Antibody contacts on a DUF2116 family Zn-ribbon protein

A lysine at the very end of the target sequence borders this site, offering both its backbone and its long side chain beside a patch of hydrophobic strand residues. The target is a DUF2116 family Zn-ribbon domain-containing protein from Flavihumibacter, or possibly one domain of it, and the binder is an antibody Fv. All structures and binding effects here are computed, not measured.

Target sequence: METDKRYCLWCNALLKGRIDKKFCDDSCRNAFNNRRTGDEYNQVRNINHALVRNRRILATTLASGEDSKKVSREILLEQGFQFKYFTQYLSNDPLGPLCFCYDYGYIPLPDEYYLVVRKK

Starting Fv: VH: QVQLVQSGAEVKKPGASVKVSCKASGYSFTDGYMHWVRQAPGQGLEWMGRIDLKDGETKYAPRLQDRVTMTRDTSTSTVYMELSSLRSEDTAVYYCARQENIQGYVIEEGLYWGQGTTVTVSS VL: DVVMTQSPLSLPVTLGQPASISCKSSQSLLNSNGSYNLNWFQQRPGQSPRRLIYKGSIRVSGVPDRFSGSGSGTDFTLKISRVEAEDVGVYYCMQDLEEPYTFGQGTRLEIK

In silico complex, binder last:
């Protein structure tokens, strides 16, 4: 336990008074809570945007009416595809999981290719 | 890449049987179908049947169903097609053709052909 | 069985000129998912068949864009916009809607 020095979690000013005090006042507490809530919302929003973008890339890959299409990892990366963001996965040993971004999926193939599919 | 390597040419007499093998090399033998297609001299292609590589279920063309048997050996990644009671009209090149699937999804561009096996039926 | 009928059965073509091959099925090849179960194969002399077109119009990756497929229902066409010497061979349409799968008789393309 540090000796007597405690600091406000928002503004880092030296706290006076009770040992359980974490903020200078309600203004600092509200600012801390508002920033924390905003950061959580931004994380969710950024992941949602990545999922939507991934889905759009997969849908565009099949836009000429194909039910499936083989595409290189490099082409997907060039379009901004983020392989770590998906809504569902199924195990697919030994090549890695079959992943879905909602109603479209990507299945690893040899030589850094993927099969893009519509979910059944 | 998957390569399909078939057994060598065969010369048989009428009434005999022939067993043609088709071995997958390279990538692992997994899900999908192995089809057999034959081509008599000067004629077109005839689908003979297929075998499900996962469970061994077969379907044969009705013209051949009483004479054809397809089996697989998963330990060697090999499929066999046996045609019995051979006739001169069974003289043909016999092809295996593999359609790859992953998790029940067809890999549309994952169709591979063996090099063909010539079977000659003559007395 | 679904009968597949090709025309012409022999197709002599001058280099650089277009070629067109017709395929007609005895019943519709429309799948319940809205696609057509019609494939085009090429067999060069002494080689195994290779698929050029699937689902009536979708070109297999690596197949030159001078090859195109079209059609619907029972009537399908393979076109080669400018025939090259390497295109010599026999072309087959094939239906995979119903077992037994069936092929057309083949169209032999030759350079005259």
């Amino acid at each position: 336990m540090e000796t007597d020095k405690r600091y406000c979690l928002w503004c880092n000013a030296l706290l006076k008074g009770r040992i359980d005090k974490k903020f200078c006042d309600d203004s600092c507490r509200n600012a801390f809570n508002n920033r924390r809530t905003g950061d959580e919302y931004n994380q969710v929003r950024n992941i949602n945007h990545a999922l939507v973008r991934n889905r759009r890339i997969l849908a565009t890959t099949l836009a000429s009416g194909e039910d499936s299409k083989k595409v290189s990892r490099e082409i997907l990366l060039e379009q901004g595809f983020q392989f770590k963001y998906f809504t569902q996965y199924l195990s697919n040993d030994p090549l890695g999981p079959l992943c879905f971004c909602y109603d479209y999926g990507y299945i690893p193939l040899p030589d850094e290719y993927y099969l893009v599919v519509r979910k059944k | 890449q998957v390569q399909l390597v078939q057994s060598g040419a065969e010369v048989k007499k009428p009434g005999a049987s022939v067993k043609v093998s088709c071995k997958a090399s390279g990538y692992s033998f997994t899900d999908g179908y192995m089809h057999w297609v034959r081509q008599a001299p000067g004629q077109g292609l005839e689908w003979m049947g297929r075998i499900d590589l996962k469970d061994g279920e077969t379907k044969y063309a009705p013209r051949l169903q009483d004479r054809v048997t397809m089996t697989r050996d998963t330990s060697t990644s090999t499929v066999y097609m046996e045609l019995s009671s051979l006739r001169s009209e069974d003289t043909a090149v016999y092809y295996c053709a593999r359609q790859e699937n992953i998790q029940g999804y067809v890999i549309e561009e994952g169709l591979y052909w063996g090099q063909g096996t010539t079977v000659t039926v003559s007395s | 069985d679904v009968v597949m009928t090709q025309s012409p059965l022999s197709l002599p073509v001058t280099l650089g000129q277009p070629a067109s091959i017709s395929c007609k099925s005895s019943q519709s090849l429309l799948n319940s998912n809205g696609s057509y179960n019609l494939n085009w194969f090429q067999q060069r002399p002494g080689q195994s068949p290779r698929r050029l077109i699937y689902k009536g119009s979708i070109r297999v990756s690596g197949v030159p864009d001078r090859f195109s497929g079209s059609g619907s229902g029972t009537d399908f066409t393979l076109k080669i916009s400018r025939v090259e010497a390497e295109d010599v061979g026999v072309y087959y349409c094939m239906q995979d809607l119903e077992e037994p799968y069936t092929f057309g008789q083949g169209t032999r393309l030759e350079i005259k």

Binder residues carry H: for the heavy chain or L: for the light chain, and target residues have no prefix. Numbering is sequential along each chain.

Initially, CDR-H3 supplies most contacts. H:Y105 lies against L98, F100, I107, V117 and the terminal K120, whose backbone it hydrogen-bonds. H:Q103 bonds to the S91 backbone, and in CDR-L2, L:K55 forms a salt bridge with D67. Each variant is compared with its parent, the best design so far.

The first variant, H:Y105W with H:E108K, is predicted to weaken binding. It yields no reliable pose, so contacts cannot explain the result. Tryptophan is bulkier than tyrosine and lacks its hydroxyl, but the charge reversal near S68 may also matter.

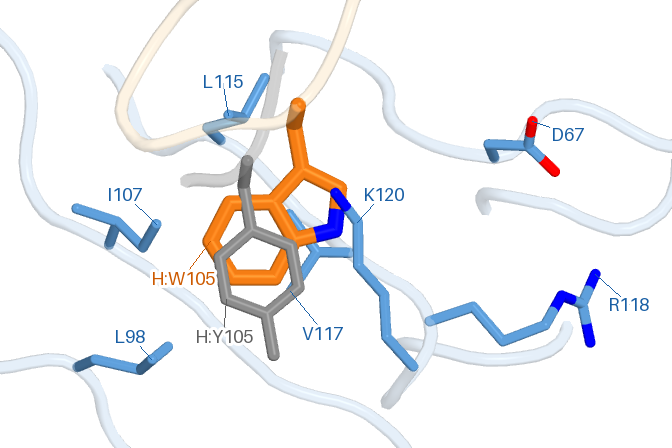
H:Y105W near L98, V117 and K120, with the old side chain gray, the new one orange and target residues blue. Here and below, any dashes link polar atoms that lie close in one sampled model; the text follows the consensus of the predictions, so the two can differ.

With H:D31N and H:Q103Y, computed binding goes up. The new tyrosine rests against L90, N92, D93, P97, L98 and I107 and hydrogen-bonds to the backbones of N92, D93 and G96. H:N31, in CDR-H1, only grazes D93. A ring with a polar tip plausibly suits this meeting of hydrophobic strands and exposed loop backbone, although neither replacement is tested alone. This variant becomes the parent.

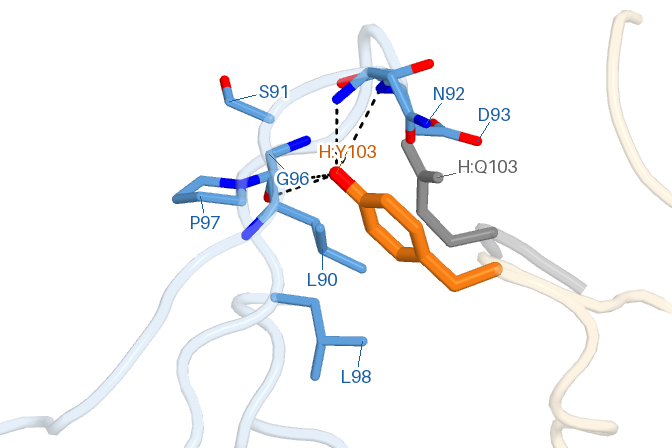
H:Q103Y beside L90, N92, D93, G96 and L98.

Combining H:Y103G and H:L111I is predicted to be very harmful. The complex cannot be modelled with confidence. H:L111 has no stable target contact in the parent, so the likelier cause is glycine, which removes the ring and its hydrogen bonds and may loosen CDR-H3.

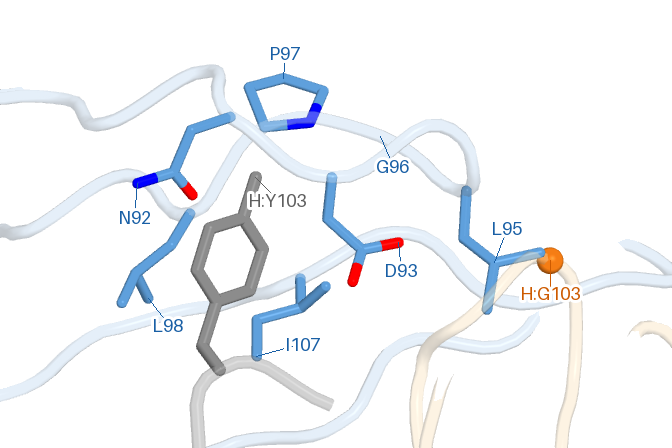
H:Y103G laid onto the parent's pose, near N92, D93, P97 and L98.

For H:Y27F, H:Y103R, H:Y105F and L:S35R together, predicted affinity is lower. H:R103 gains a salt bridge with D93 and a bond to the L90 backbone, but covers less of the loop. H:F105 keeps hydrophobic contacts without the bonds to the R118 and K120 backbones, and H:F27 leaves P110. L:R35 reaches G65 but brings its positive charge near R118. Any of these costs could outweigh the new bonds.

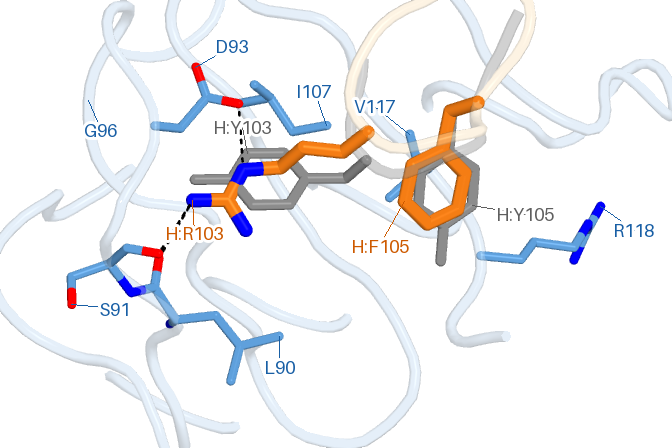
H:Y103R and H:Y105F with L90, D93, I107, V117 and R118.

Computed binding goes down sharply with H:Y105K and H:I107L. No dependable pose emerges. Lysine may be a poor substitute for a flat ring beside V117, especially with the positive R118 and K120 nearby, though reshaping the side chain that meets L115 could contribute.

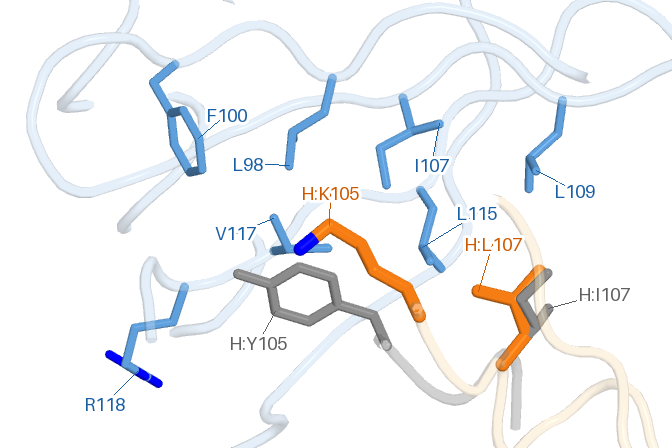
H:Y105K and H:I107L laid onto the parent's pose, near F100, L115, V117 and R118.

The pair H:E100D and H:Y103G is predicted to be harmful. H:D100 picks up L95, but H:G103 holds none of the tyrosine's contacts. The pose shifts, and CDR-H3 loses contacts with S68 and L115. This second setback with glycine supports the inference that the H:Y103 side chain matters.

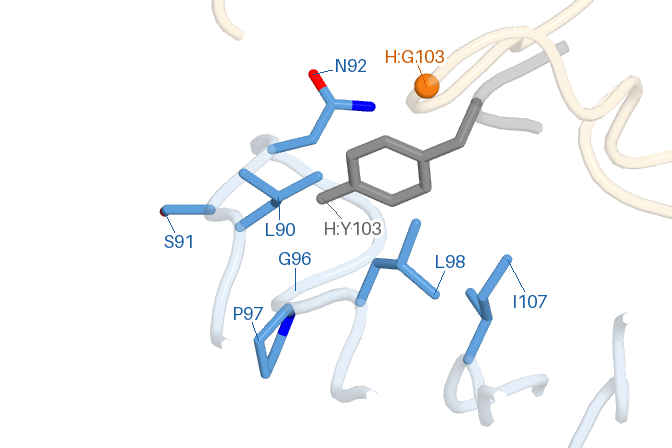
H:Y103G beside L90, N92, P97 and L98.

Together, H:E100F, H:I102V, H:I107Y and L:N33R are predicted to strengthen binding. In a shifted pose, H:Y107 meets L95 and L109 instead of L115, and L:R33 in CDR-L1 forms a salt bridge with D67 while L:K55 loses its own. H:E109 also pairs with K70. H:V102 keeps the isoleucine's partners, and H:F100 makes no lasting contact. Aromatic packing and rearranged charge pairs may explain the gain, but the credit cannot be divided. All four replacements carry forward.

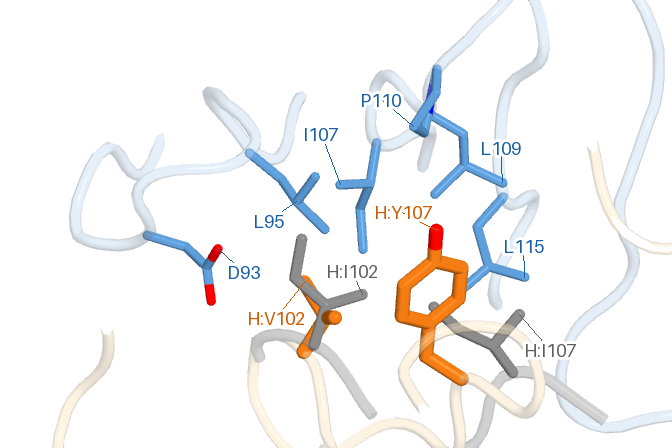
H:I102V and H:I107Y among D93, L95, I107, L109 and L115.

Predicted affinity is higher with H:G32A and H:F100W. The pose moves again, and H:W100 settles on I107, L109 and L115, suggesting that the larger indole reaches a hydrophobic surface that phenylalanine misses. H:A32 has no stable target contact, though it could influence the shape of CDR-H1. H:N31 now hydrogen-bonds to N92, and H:Y103 to the S91 backbone. This variant is the new parent.

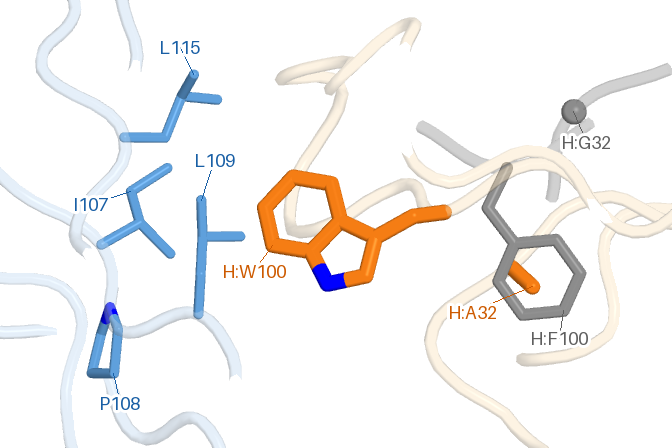
H:F100W and H:G32A, shown with I107, P108, L109 and L115.

The replacements H:V102L and H:Y105R are predicted to weaken binding greatly. The pose is too uncertain to assign new contacts. Arginine, like lysine earlier, probably suits the hydrophobic surface of L98, F100, I107 and V117 less well than tyrosine. The effect of the larger leucine beside N92 cannot be separated.

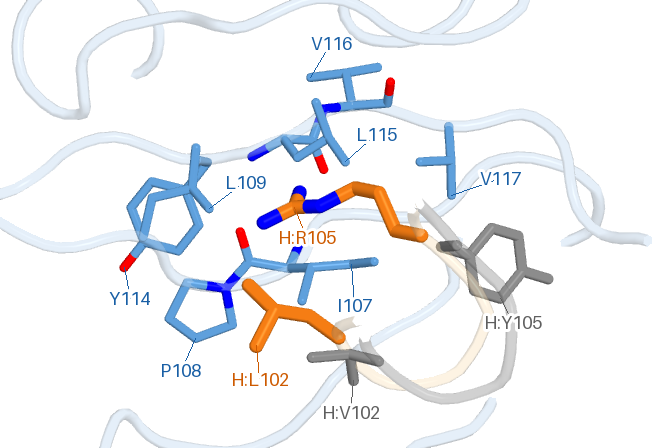
H:Y105R and H:V102L laid onto the parent's pose, near I107, L109, L115 and V117.

With H:V106W and L:S61R, predicted affinity is much lower. In the parent, H:V106 only brushes S68 and L115, and L:S61 just reaches K70. The variant has no trustworthy pose, so crowding by tryptophan and repulsion between arginine and K70 remain conjectures.

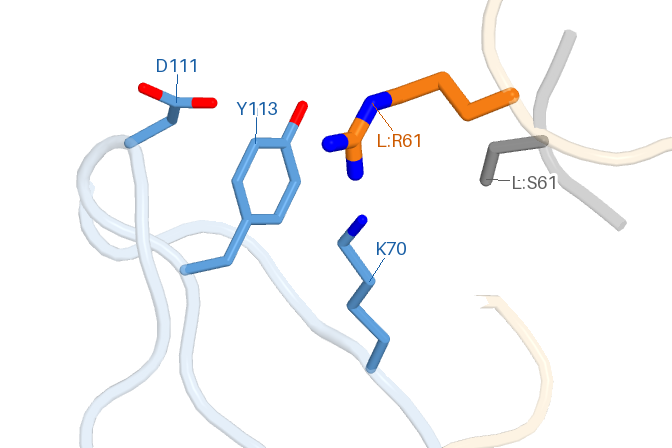
L:S61R near K70, D111 and Y113.

In CDR-H1, H:S28I and H:N31T make computed binding go down. H:I28 gains packing against P94, but H:T31 loses the hydrogen bond to N92, perhaps because threonine has less reach than asparagine. Elsewhere, H:Y103 switches its backbone bond from S91 to L90, and H:Y105 loses touch with F100.

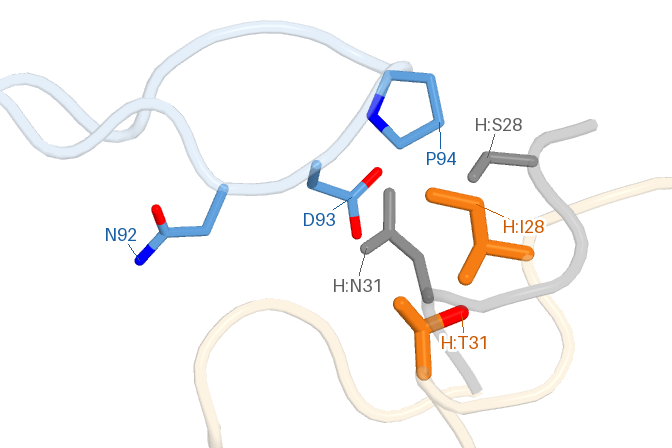
H:S28I and H:N31T beside N92, D93 and P94.

Pairing H:S28T with H:Y105F is predicted to be strongly harmful. H:F105 keeps all the tyrosine's packing partners but cannot hydrogen-bond to the K120 backbone. H:T28 gains P94, while the bonds from H:N31 to N92 and H:Y103 to S91 disappear. The missing hydroxyl is a plausible cause, although a contribution from H:S28T cannot be excluded.

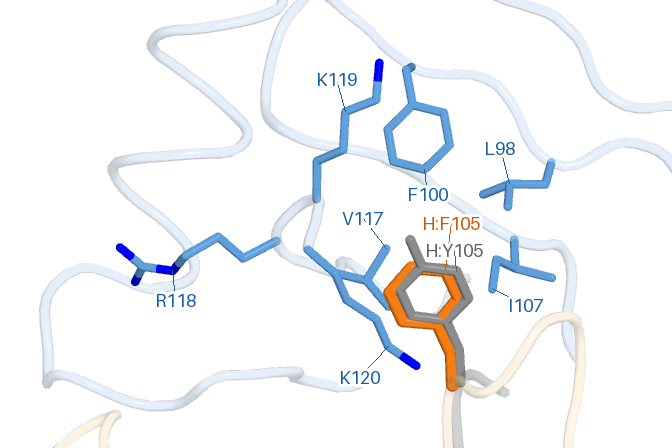
H:Y105F among L98, F100, I107, V117 and K120.

A variant with H:Y105F, H:Y107T, L:S35T and L:I58L has far lower predicted affinity. Its placement on the target is unresolved. It again lacks the H:Y105 hydroxyl, and threonine is probably too short to replace H:Y107, which in the parent bonds to K70 and lies against L109 and L115. The light-chain replacements, near G65 and E66, have unknown shares in the loss.

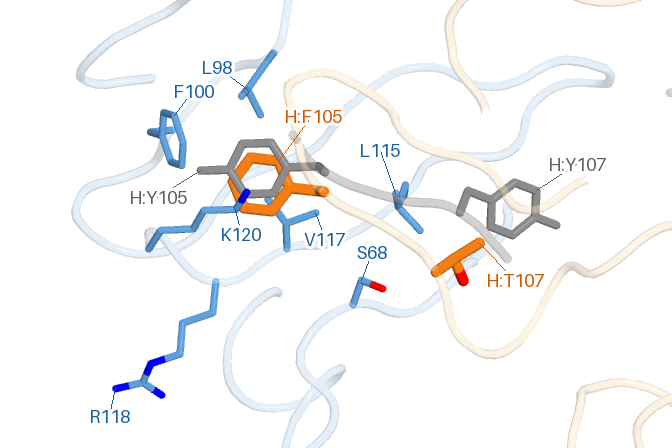
H:Y105F and H:Y107T with S68, F100, L115, V117 and K120.

With H:V102I and H:E109I, computed binding goes down steeply. Contacts do not explain this: there is no reliable pose, and H:E109 only skims K70 in the parent. Earlier parents accommodate H:I102, which hints that the glutamate matters, but the pose has since changed.

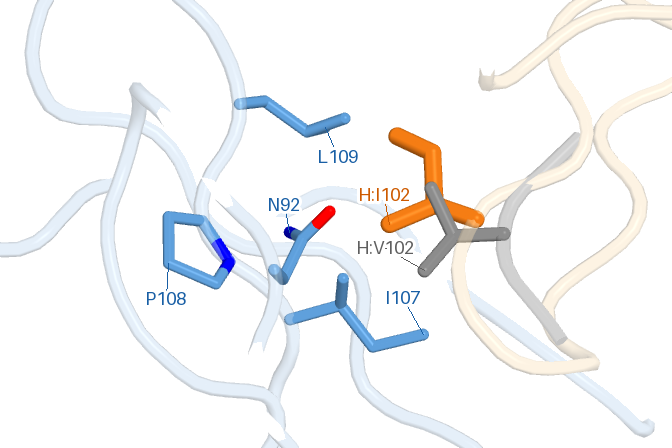
H:V102I laid onto the parent's pose, near N92, I107, P108 and L109.

The combination of H:V102Y and H:Y103Q is predicted to weaken binding severely. H:Y102 contacts S91, D93, L98 and I107, and both new residues hydrogen-bond to S91. However, H:Q103 gives up the packing on L90 and L98, and H:N31 loses its bond to N92. A tyrosine one position earlier apparently cannot stand in for H:Y103.

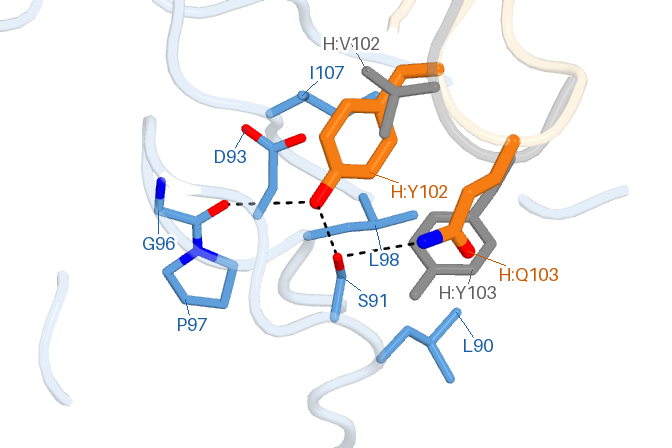
H:V102Y and H:Y103Q beside L90, S91, D93, L98 and I107.

The best design overall is the variant that introduces H:G32A and H:F100W. Relative to the start, it carries H:D31N, H:G32A, H:E100W, H:I102V, H:Q103Y, H:I107Y and L:N33R. Its predicted affinity is much higher, and its interface is modelled with moderate confidence.

Final Fv: VH: QVQLVQSGAEVKKPGASVKVSCKASGYSFTNAYMHWVRQAPGQGLEWMGRIDLKDGETKYAPRLQDRVTMTRDTSTSTVYMELSSLRSEDTAVYYCARQWNVYGYVYEEGLYWGQGTTVTVSS VL: DVVMTQSPLSLPVTLGQPASISCKSSQSLLNSRGSYNLNWFQQRPGQSPRRLIYKGSIRVSGVPDRFSGSGSGTDFTLKISRVEAEDVGVYYCMQDLEEPYTFGQGTRLEIK

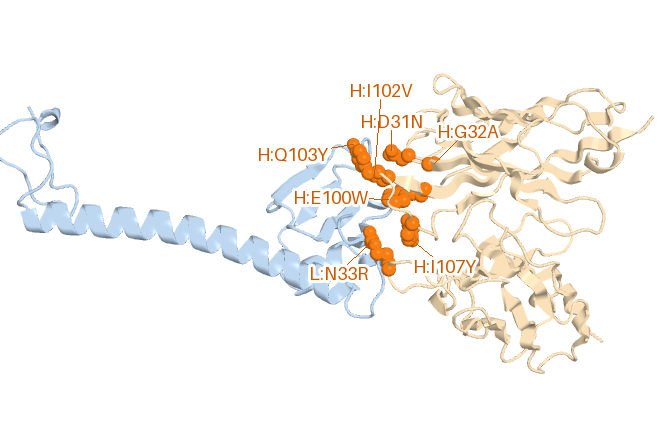
The final complex, with the target pale blue, the binder pale orange and side chains that differ from the start as orange spheres.

The predictions favor an aromatic CDR-H3 that covers the target's hydrophobic strands and hydrogen-bonds at their edges. Tyrosine is preferred at H:105, spanning L98, F100, I107 and V117 and bonding to the K120 backbone, as H:G104 also does. H:Y103 covers L90 and L98 and bonds to the S91 backbone, while H:W100 and H:Y107 share L109 and L115. Around this core, the favored design has a compact H:V102 and a polar H:N31 at N92, and positive L:R33 and L:K55 near D67.

Because every variant combines replacements, these individual preferences are inferences. The predictions argue against replacing H:Y103 or H:Y105, whether with a positive residue or, at H:105, even another aromatic. With less certainty, they also discourage bulk at H:106, a short side chain at H:107, and adding positive or removing negative charge near K70.